# Nanobody variants against a RelE/ParE family toxin

Target, a type II toxin-antitoxin system RelE/ParE family toxin: MGYSVRFTQYARNDLARLYDWLLQRAESGFTVVERALQAIRDGVTVLALAPLSCRKAVPADPFLRELVIGFGASGYVLLFEVESNQVVTVLAVRHQREDDYH

Starting nanobody, numbered sequentially rather than by an antibody scheme: EVQLVESGGRLVRTGGSLRLSCAASGFISDILVVGWFRQAPGKEREVVAAINIINGKTWHADFVKGRFTISRDNAKNTVYLQMNSLKPEDTAVYYCAALVLRRGSSADLYFYWGQGTQVTVSS

The predicted pose of the binder on its target:
Amino acid sequence: MGYSVRFTQYARNDLARLYDWLLQRAESGFTVVERALQAIRDGVTVLALAPLSCRKAVPADPFLRELVIGFGASGYVLLFEVESNQVVTVLAVRHQREDDYH
Amino acid sequence: EVQLVESGGRLVRTGGSLRLSCAASGFISDILVVGWFRQAPGKEREVVAAINIINGKTWHADFVKGRFTISRDNAKNTVYLQMNSLKPEDTAVYYCAALVLRRGSSADLYFYWGQGTQVTVSS
């Protein structure tokens, strides 16, 4: 029951960059940053349980999906792939107001 | 798991300098960011400085800019906080903390804390 969730090196870099972004924009950085990381951790739990319930990232590929994580006035998007045998690979993480995946 | 041990806190006079060390052990390749935090008695914990382990970018809170500098020594798996021009209001317990994304069958995102080191700045 459930999926193993892993992050690519690119997605790990994205998380580090989003943390840097949060610190630069938060007055204290402490509470807001911790709450944002909690929201992302909760999103990983969703991917472990029901990744195919998430919306498709592109119409042609039923296994490339996105999870939108609400946080405050905006949120985060996890772009992921559902692989065979119950593995989910997170390919990118972006702030919801970013234009595209970098 | 990741373990963090702070050291170097002590009593110093106003205007003095001090260097704190944060030694990391365990699954250190899973660390994304290391930060220094401080907490004075009866006050909320606040972020002092952070370093992105992946790209080396640093960030410092405005109240320490020009006085404190975060740095790292990858060979020793240690992050430093160089504290100059110390003021009595810098008196606090200083903690290092690491943002970690564990590898494995179920990825986990955690913020690991050291036990803290006391810095006291006397007038």

All structures and outcomes here are computed predictions, not measurements.

## The loops facing the target's helices

Q: The binder's Asp30 in CDR1 and Leu101 in CDR3 both make backbone hydrogen bonds to target Arg12, and Leu101 also rests against target Phe7 and Arg12. Does Asp30Gly with Leu101Tyr disrupt association?

A: Yes, predicted association is severely disrupted, so the starting design remains the current lead. The variant has no reliable placement on the target. Tyrosine may be too bulky, or glycine may loosen CDR1, but the pair does not separate these effects.

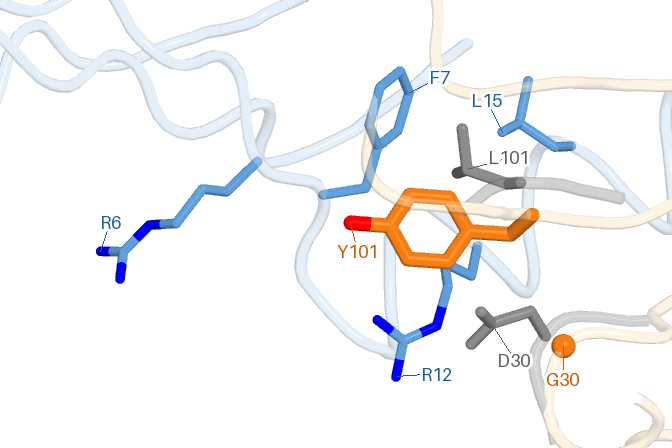
Leu101Tyr and Asp30Gly near target Arg6, Phe7, Arg12 and Leu15, with old side chains gray, new ones orange and target residues blue. Throughout, dashed lines are the polar contacts of just the one model drawn; the text goes by what most predictions agree on, which may be fewer bonds.

Q: Binder Ile54 in CDR2 lies against target Asn13. Could Ile54Asp give a tighter hold?

A: No, the predicted hold is looser, and the binding arrangement becomes uncertain. Although asparagine is polar, isoleucine probably supplies a snug fit that a small, charged side chain cannot.

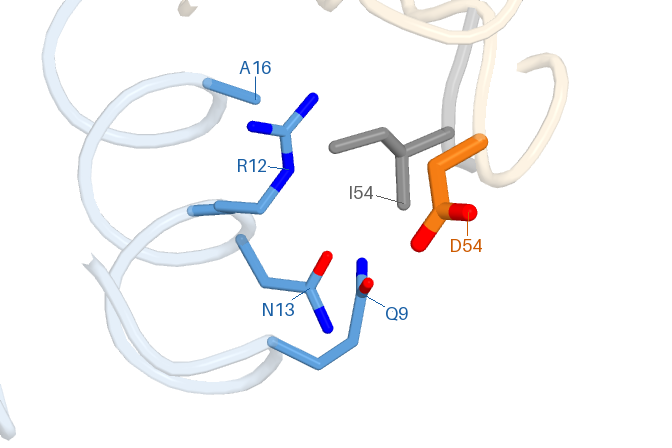
Ile54Asp beside target Gln9, Arg12, Asn13 and Ala16.

Q: Binder Leu101 touches target Phe7 and Arg12, while Phe111, also in CDR3, touches target Tyr19 and Leu37. In which direction does Leu101Trp with Phe111Trp push binding?

A: Downward, in the prediction, with no dependable new contacts to inspect. Tryptophan is larger than either original residue, so crowding at one or both sites is plausible.

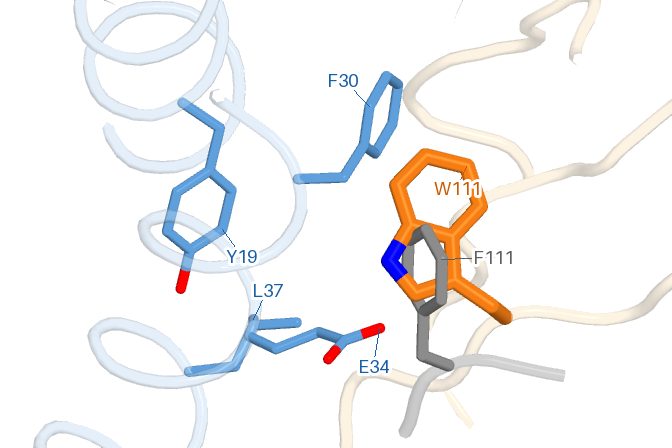
Phe111Trp among target Tyr19, Phe30, Glu34 and Leu37.

## The middle of CDR3 and the CDR2 contact

Q: Binder Ser106 in CDR3 only grazes target Val5. What verdict would you give Ser106Arg?

A: Neutral; predicted binding is flat, and the swap is not kept. Arginine also just brushes Val5, suggesting that its extra length finds little to grip. Elsewhere, binder Val47 trades target Phe30 for Ser28, and binder Leu109 picks up target Leu15.

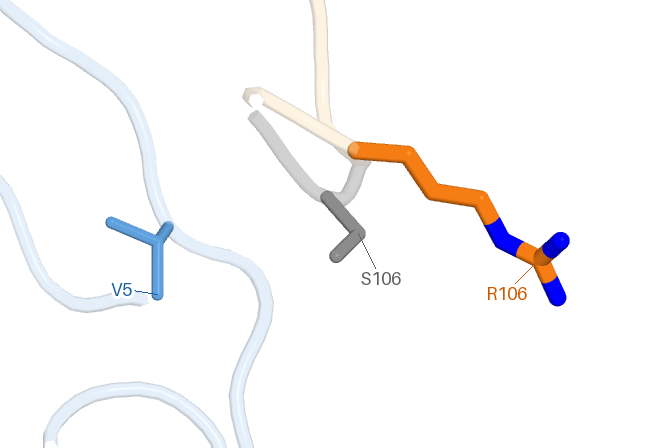
Ser106Arg next to target Val5.

Q: Back at binder Ile54, which leans on target Asn13, could you check whether Ile54His gives the target a stronger partner than the current lead?

A: No, it gives a weaker predicted partner whose position is unclear. With both histidine and aspartate falling short, this site seems to prefer a branched, nonpolar side chain.

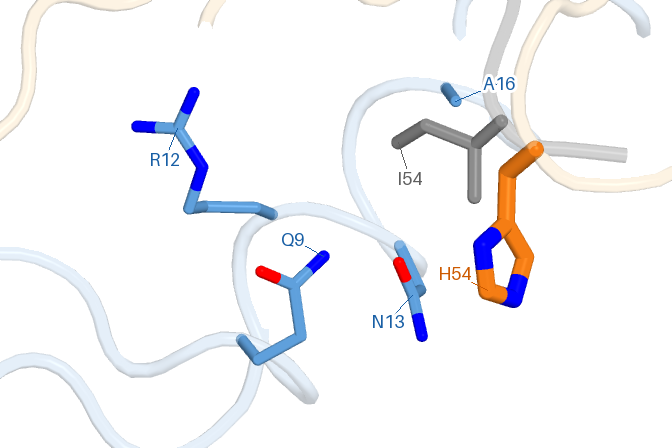
Ile54His beside target Gln9, Arg12, Asn13 and Ala16.

Q: In CDR3, binder Ala107 pairs its backbone with that of target Val5 and touches target Phe7, while binder Leu109 sits against target Leu37 and Ile40. Does Ala107Ile with Leu109Tyr make the association less stable?

A: Yes, it is predicted to be far less stable, and no convincing complex emerges. Either enlargement could push the loop away from its backbone pairing, but neither is tested alone.

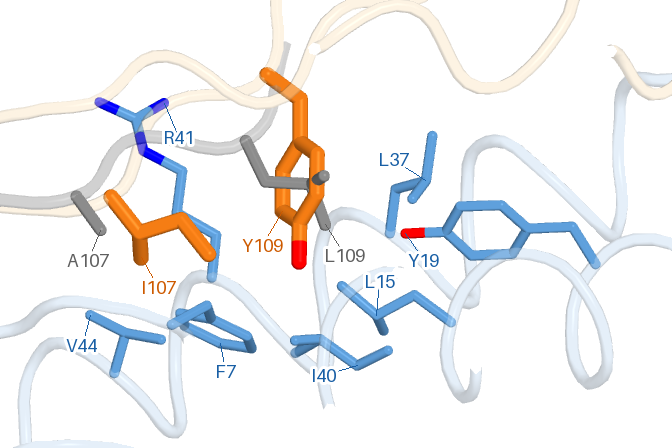
Leu109Tyr and Ala107Ile among target Phe7, Leu15, Leu37, Ile40 and Val44.

## Around target Arg12

Q: Binder Asp30 hydrogen-bonds through its backbone to target Arg12. Does Asp30Tyr disrupt association?

A: Yes, modelled association is disrupted, leaving the binder's placement in doubt. Tyrosine has the same backbone groups, so the side chain evidently matters. Aspartate's negative charge may complement the arginine or help shape CDR1.

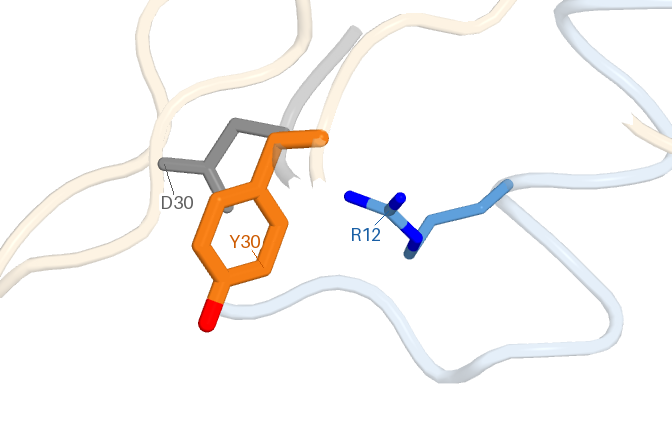
Asp30Tyr near target Arg12.

Q: Binder Leu101 nestles against target Phe7 and Arg12, with a backbone hydrogen bond to the latter. Could Leu101Arg give a tighter hold?

A: No, a much looser hold is predicted, without a trustworthy bound structure. The swap probably puts a long, positively charged side chain in a site suited to hydrocarbon, right beside another positive charge.

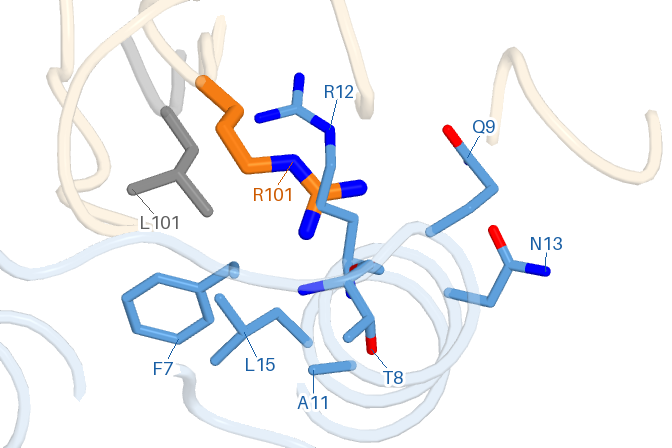
Leu101Arg, laid onto the earlier design's pose, near target Phe7, Gln9, Arg12 and Leu15.

## The target's strand and neighbouring helices

Q: In CDR3, binder Ser106 skims target Val5, and binder Tyr110 lies against target Arg41. In which direction does Ser106Val with Tyr110Leu push binding?

A: Upward, by prediction, and both swaps enter the current lead. Val106 fits against target Val5 and Ala48, while Leu110 hardly reaches Arg41. Binder Asp108 gains a salt bridge to Arg41, and binder Leu101 now meets target Leu15. In exchange, binder Asn52 loses its packing against target Asp20, and binder Arg103 loses both its hydrogen bond to target Gln9 and its packing against target Arg12. Valine's nonpolar contacts and the salt bridge may outweigh those losses, though neither swap can be credited alone.

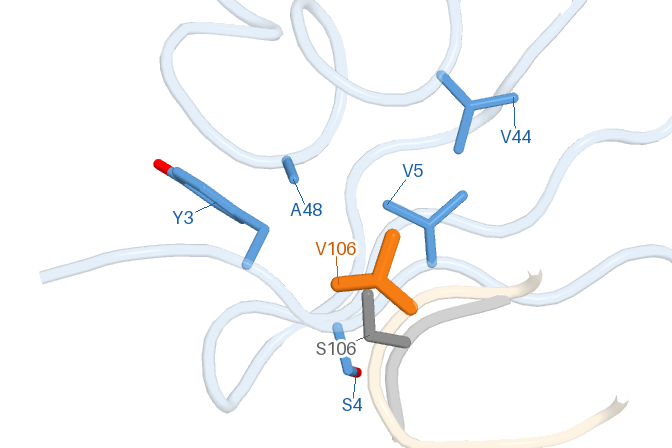
Ser106Val among target Tyr3, Ser4, Val5, Val44 and Ala48.

Q: Binder Val33 in CDR1 contacts Ala16 and Tyr19 on a target helix. What verdict would you give Val33Phe?

A: Very unfavourable; predicted binding drops sharply, and the contacts can no longer be assigned. There is probably too little room against the helix for a phenyl ring.

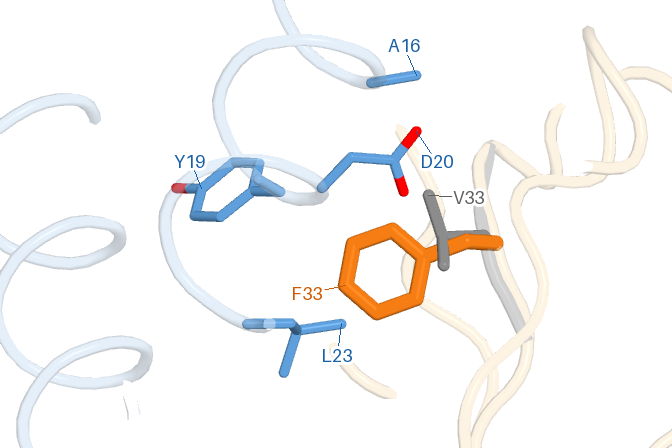
Val33Phe facing target Ala16, Tyr19, Asp20 and Leu23.

Q: Binder Ser105 in CDR3 pairs backbone to backbone with target Val5. Could you check whether Ser105Arg gives the target a stronger partner than the current lead?

A: Yes, a much stronger predicted partner, which becomes the current lead. Arg105 keeps the pairing, lies along target Ser4 and hydrogen-bonds to the backbone of target Tyr3. Its long side chain, tipped with hydrogen-bond donors, appears to extend the grip along the strand.

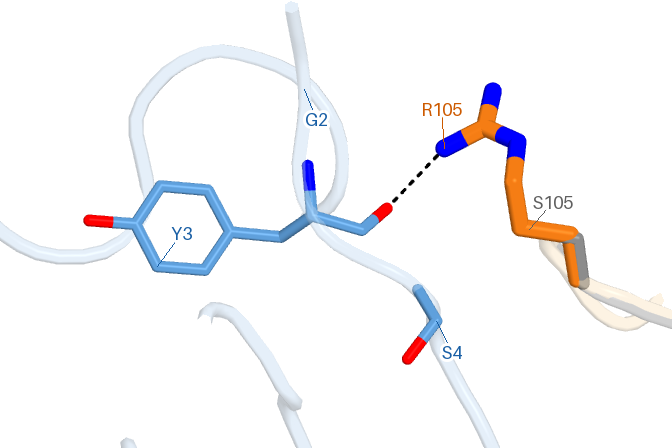
Ser105Arg alongside target Gly2, Tyr3 and Ser4.

## Along CDR3

Q: Binder Asp108 forms a salt bridge with target Arg41. Does Asp108Gly make the association less stable?

A: Yes, computed stability falls steeply, and the binder finds no clear seat. Glycine removes the charge needed for the bridge and may also make the loop too flexible.

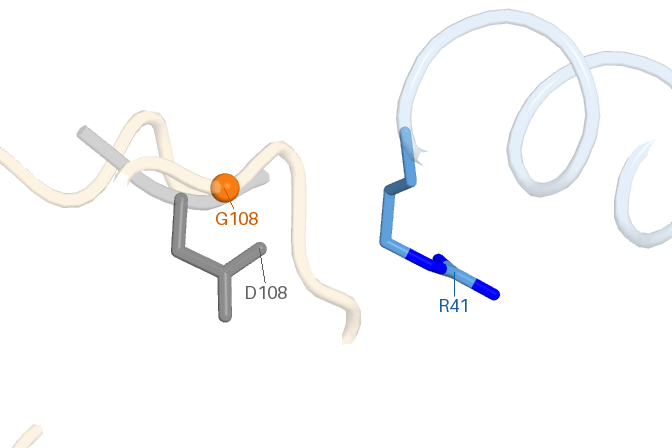
Asp108Gly opposite target Arg41.

Q: Binder Leu101 now touches target Phe7, Arg12 and Leu15, and retains its backbone hydrogen bond to Arg12. Does Leu101Ile disrupt association?

A: Yes, severe disruption is predicted, with no reliable picture of the complex. Isoleucine matches leucine in size and nonpolar character but branches closer to the backbone. Together with the other variants here, this suggests that the site needs leucine's particular shape.

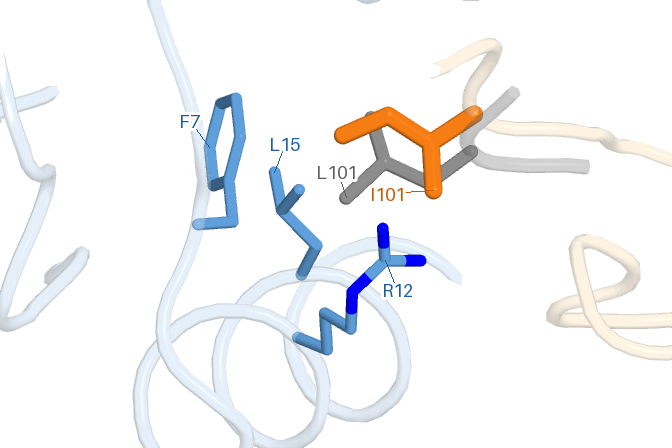
Leu101Ile among target Phe7, Arg12 and Leu15.

Q: Binder Arg103 sits close to target Arg12, another positive charge. Could Arg103Trp give a tighter hold?

A: No, the predicted hold is far looser and the bound geometry uncertain. The contacts do not explain this, since removing a like charge might be expected to help. An apparently awkward residue is not necessarily safe to replace.

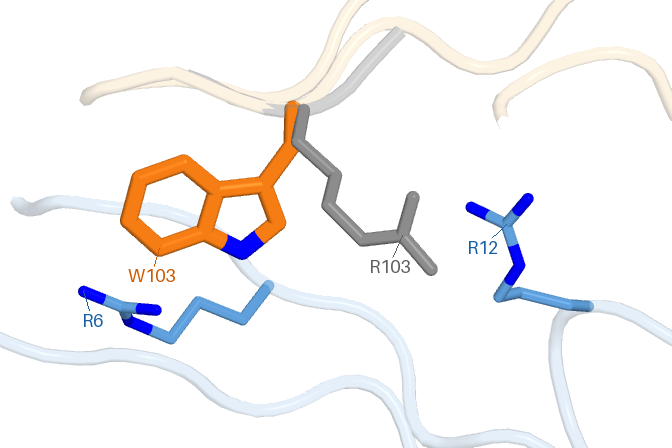
Arg103Trp near target Arg6 and Arg12.

Q: Binder Arg105 and Ala107 both pair with the backbone of target Val5. The arginine also engages target Tyr3 and Ser4, and the alanine touches target Phe7. In which direction does Arg105Ser with Ala107Gly push binding?

A: Steeply downward, in the prediction, with no settled placement. Returning to serine undoes a large earlier gain and could account for the drop, so glycine's own effect remains unknown.

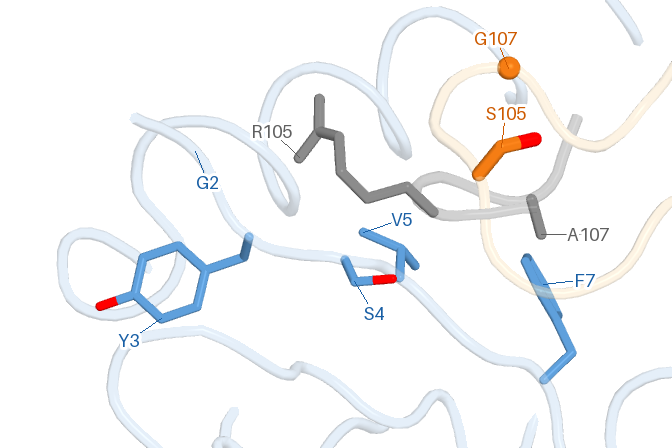
Arg105Ser and Ala107Gly along target Tyr3, Ser4, Val5 and Phe7.

## The helical face around target Tyr19 and Leu37

Q: Binder Val33 rests on target Ala16 and Tyr19. What verdict would you give Val33Ser?

A: Favourable; predicted binding goes up, and the swap joins the current lead. Ser33 keeps the Tyr19 contact and gives up Ala16, so no added contact explains the gain. A smaller residue may sit more easily against the helix, consistent with phenylalanine's poor showing.

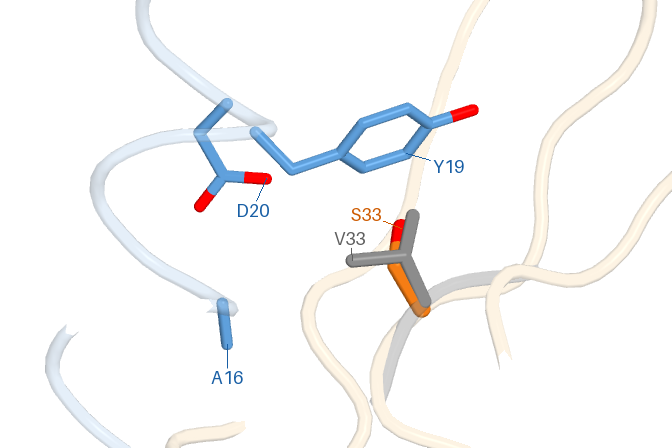
Val33Ser facing target Ala16, Tyr19 and Asp20.

Q: At the base of CDR3, binder Leu99 touches target Tyr19 and Leu37, while binder Phe111 now touches target Tyr19 and Phe30. Could you check whether Leu99Lys with Phe111Tyr gives the target a stronger partner than the current lead?

A: No, a far weaker one is predicted, and its contacts are unresolved. Burying lysine's charge or tyrosine's hydroxyl in this largely nonpolar patch could be costly, but their shares cannot be separated.

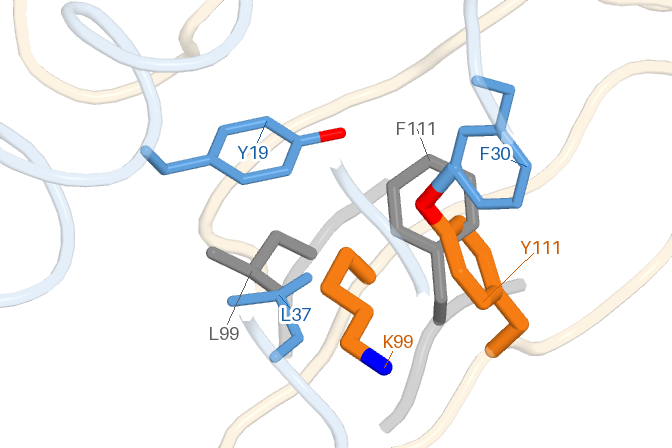
Phe111Tyr and Leu99Lys against target Tyr19, Phe30 and Leu37.

Q: Binder Leu109 lies against target Leu37, Ile40 and Arg41, with a backbone hydrogen bond to Arg41. Does Leu109Gln make the association less stable?

A: Yes, predicted stability declines, and leucine stays. Gln109 merely brushes Arg41. Binder Val106 gains contact with target Phe7 and Val44, and binder Leu110 with Arg41. However, binder Asp30 loses its bond to target Arg12, and binder Arg105 lets go of target Tyr3 and Ser4. Leucine probably acts as a hydrophobic anchor that keeps distant contacts aligned.

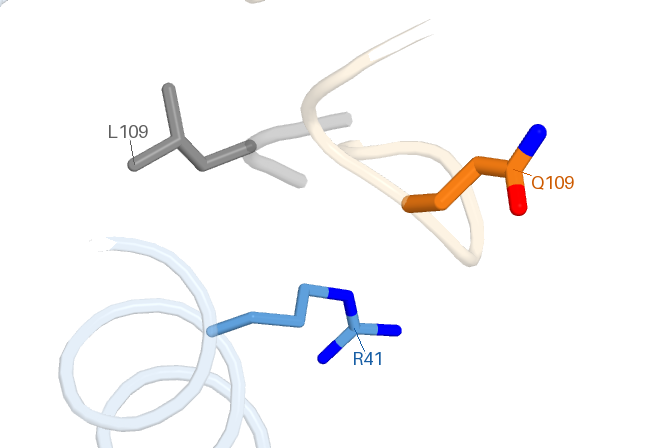
Leu109Gln near target Arg41, with the old binder laid onto the new pose.

## The whole interface

The best design carries Val33Ser, Ser105Arg, Ser106Val and Tyr110Leu, and is predicted to bind far better than the starting nanobody, with a confidently modelled interface.

Its sequence: EVQLVESGGRLVRTGGSLRLSCAASGFISDILSVGWFRQAPGKEREVVAAINIINGKTWHADFVKGRFTISRDNAKNTVYLQMNSLKPEDTAVYYCAALVLRRGRVADLLFYWGQGTQVTVSS

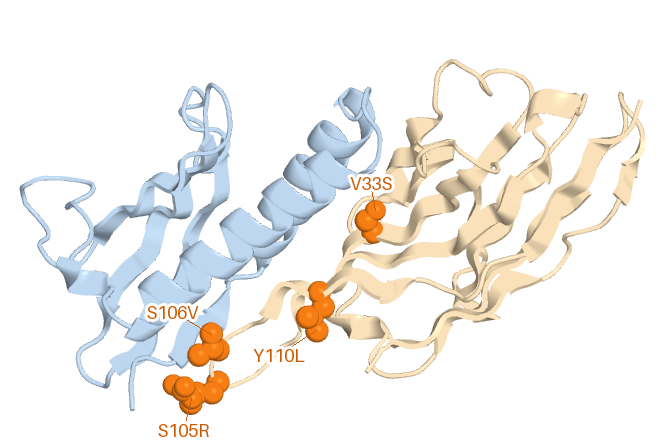
The final complex, with the target pale blue, the binder pale orange and the side chains that differ from the start as orange spheres.

The predictions favour a CDR3 that pairs with the target's strand at Val5 through the backbones of binder positions 105 and 107. Arginine at 105 extends that grip. Valine at 106 adds nonpolar contact, though its benefit is seen only together with leucine at 110.

Against the helices, they favour leucine specifically at binder position 101, a hydrophobic anchor at 109, aspartate at 108 opposite target Arg41, and a small residue at 33. Binder Leu99 and Phe111 cover target Tyr19, while framework Phe37 and Trp113 meet target Phe30. Binder Asp30, Ile54 and Arg103 each outperform the replacements tried.

The predictions argue against bulk at binder position 33, polar or charged replacements at 54, 101 and 109, and loss of the salt bridge at 108. The paired swaps also suggest caution about enlarging 107 and 109 together, or making 99 and 111 more polar.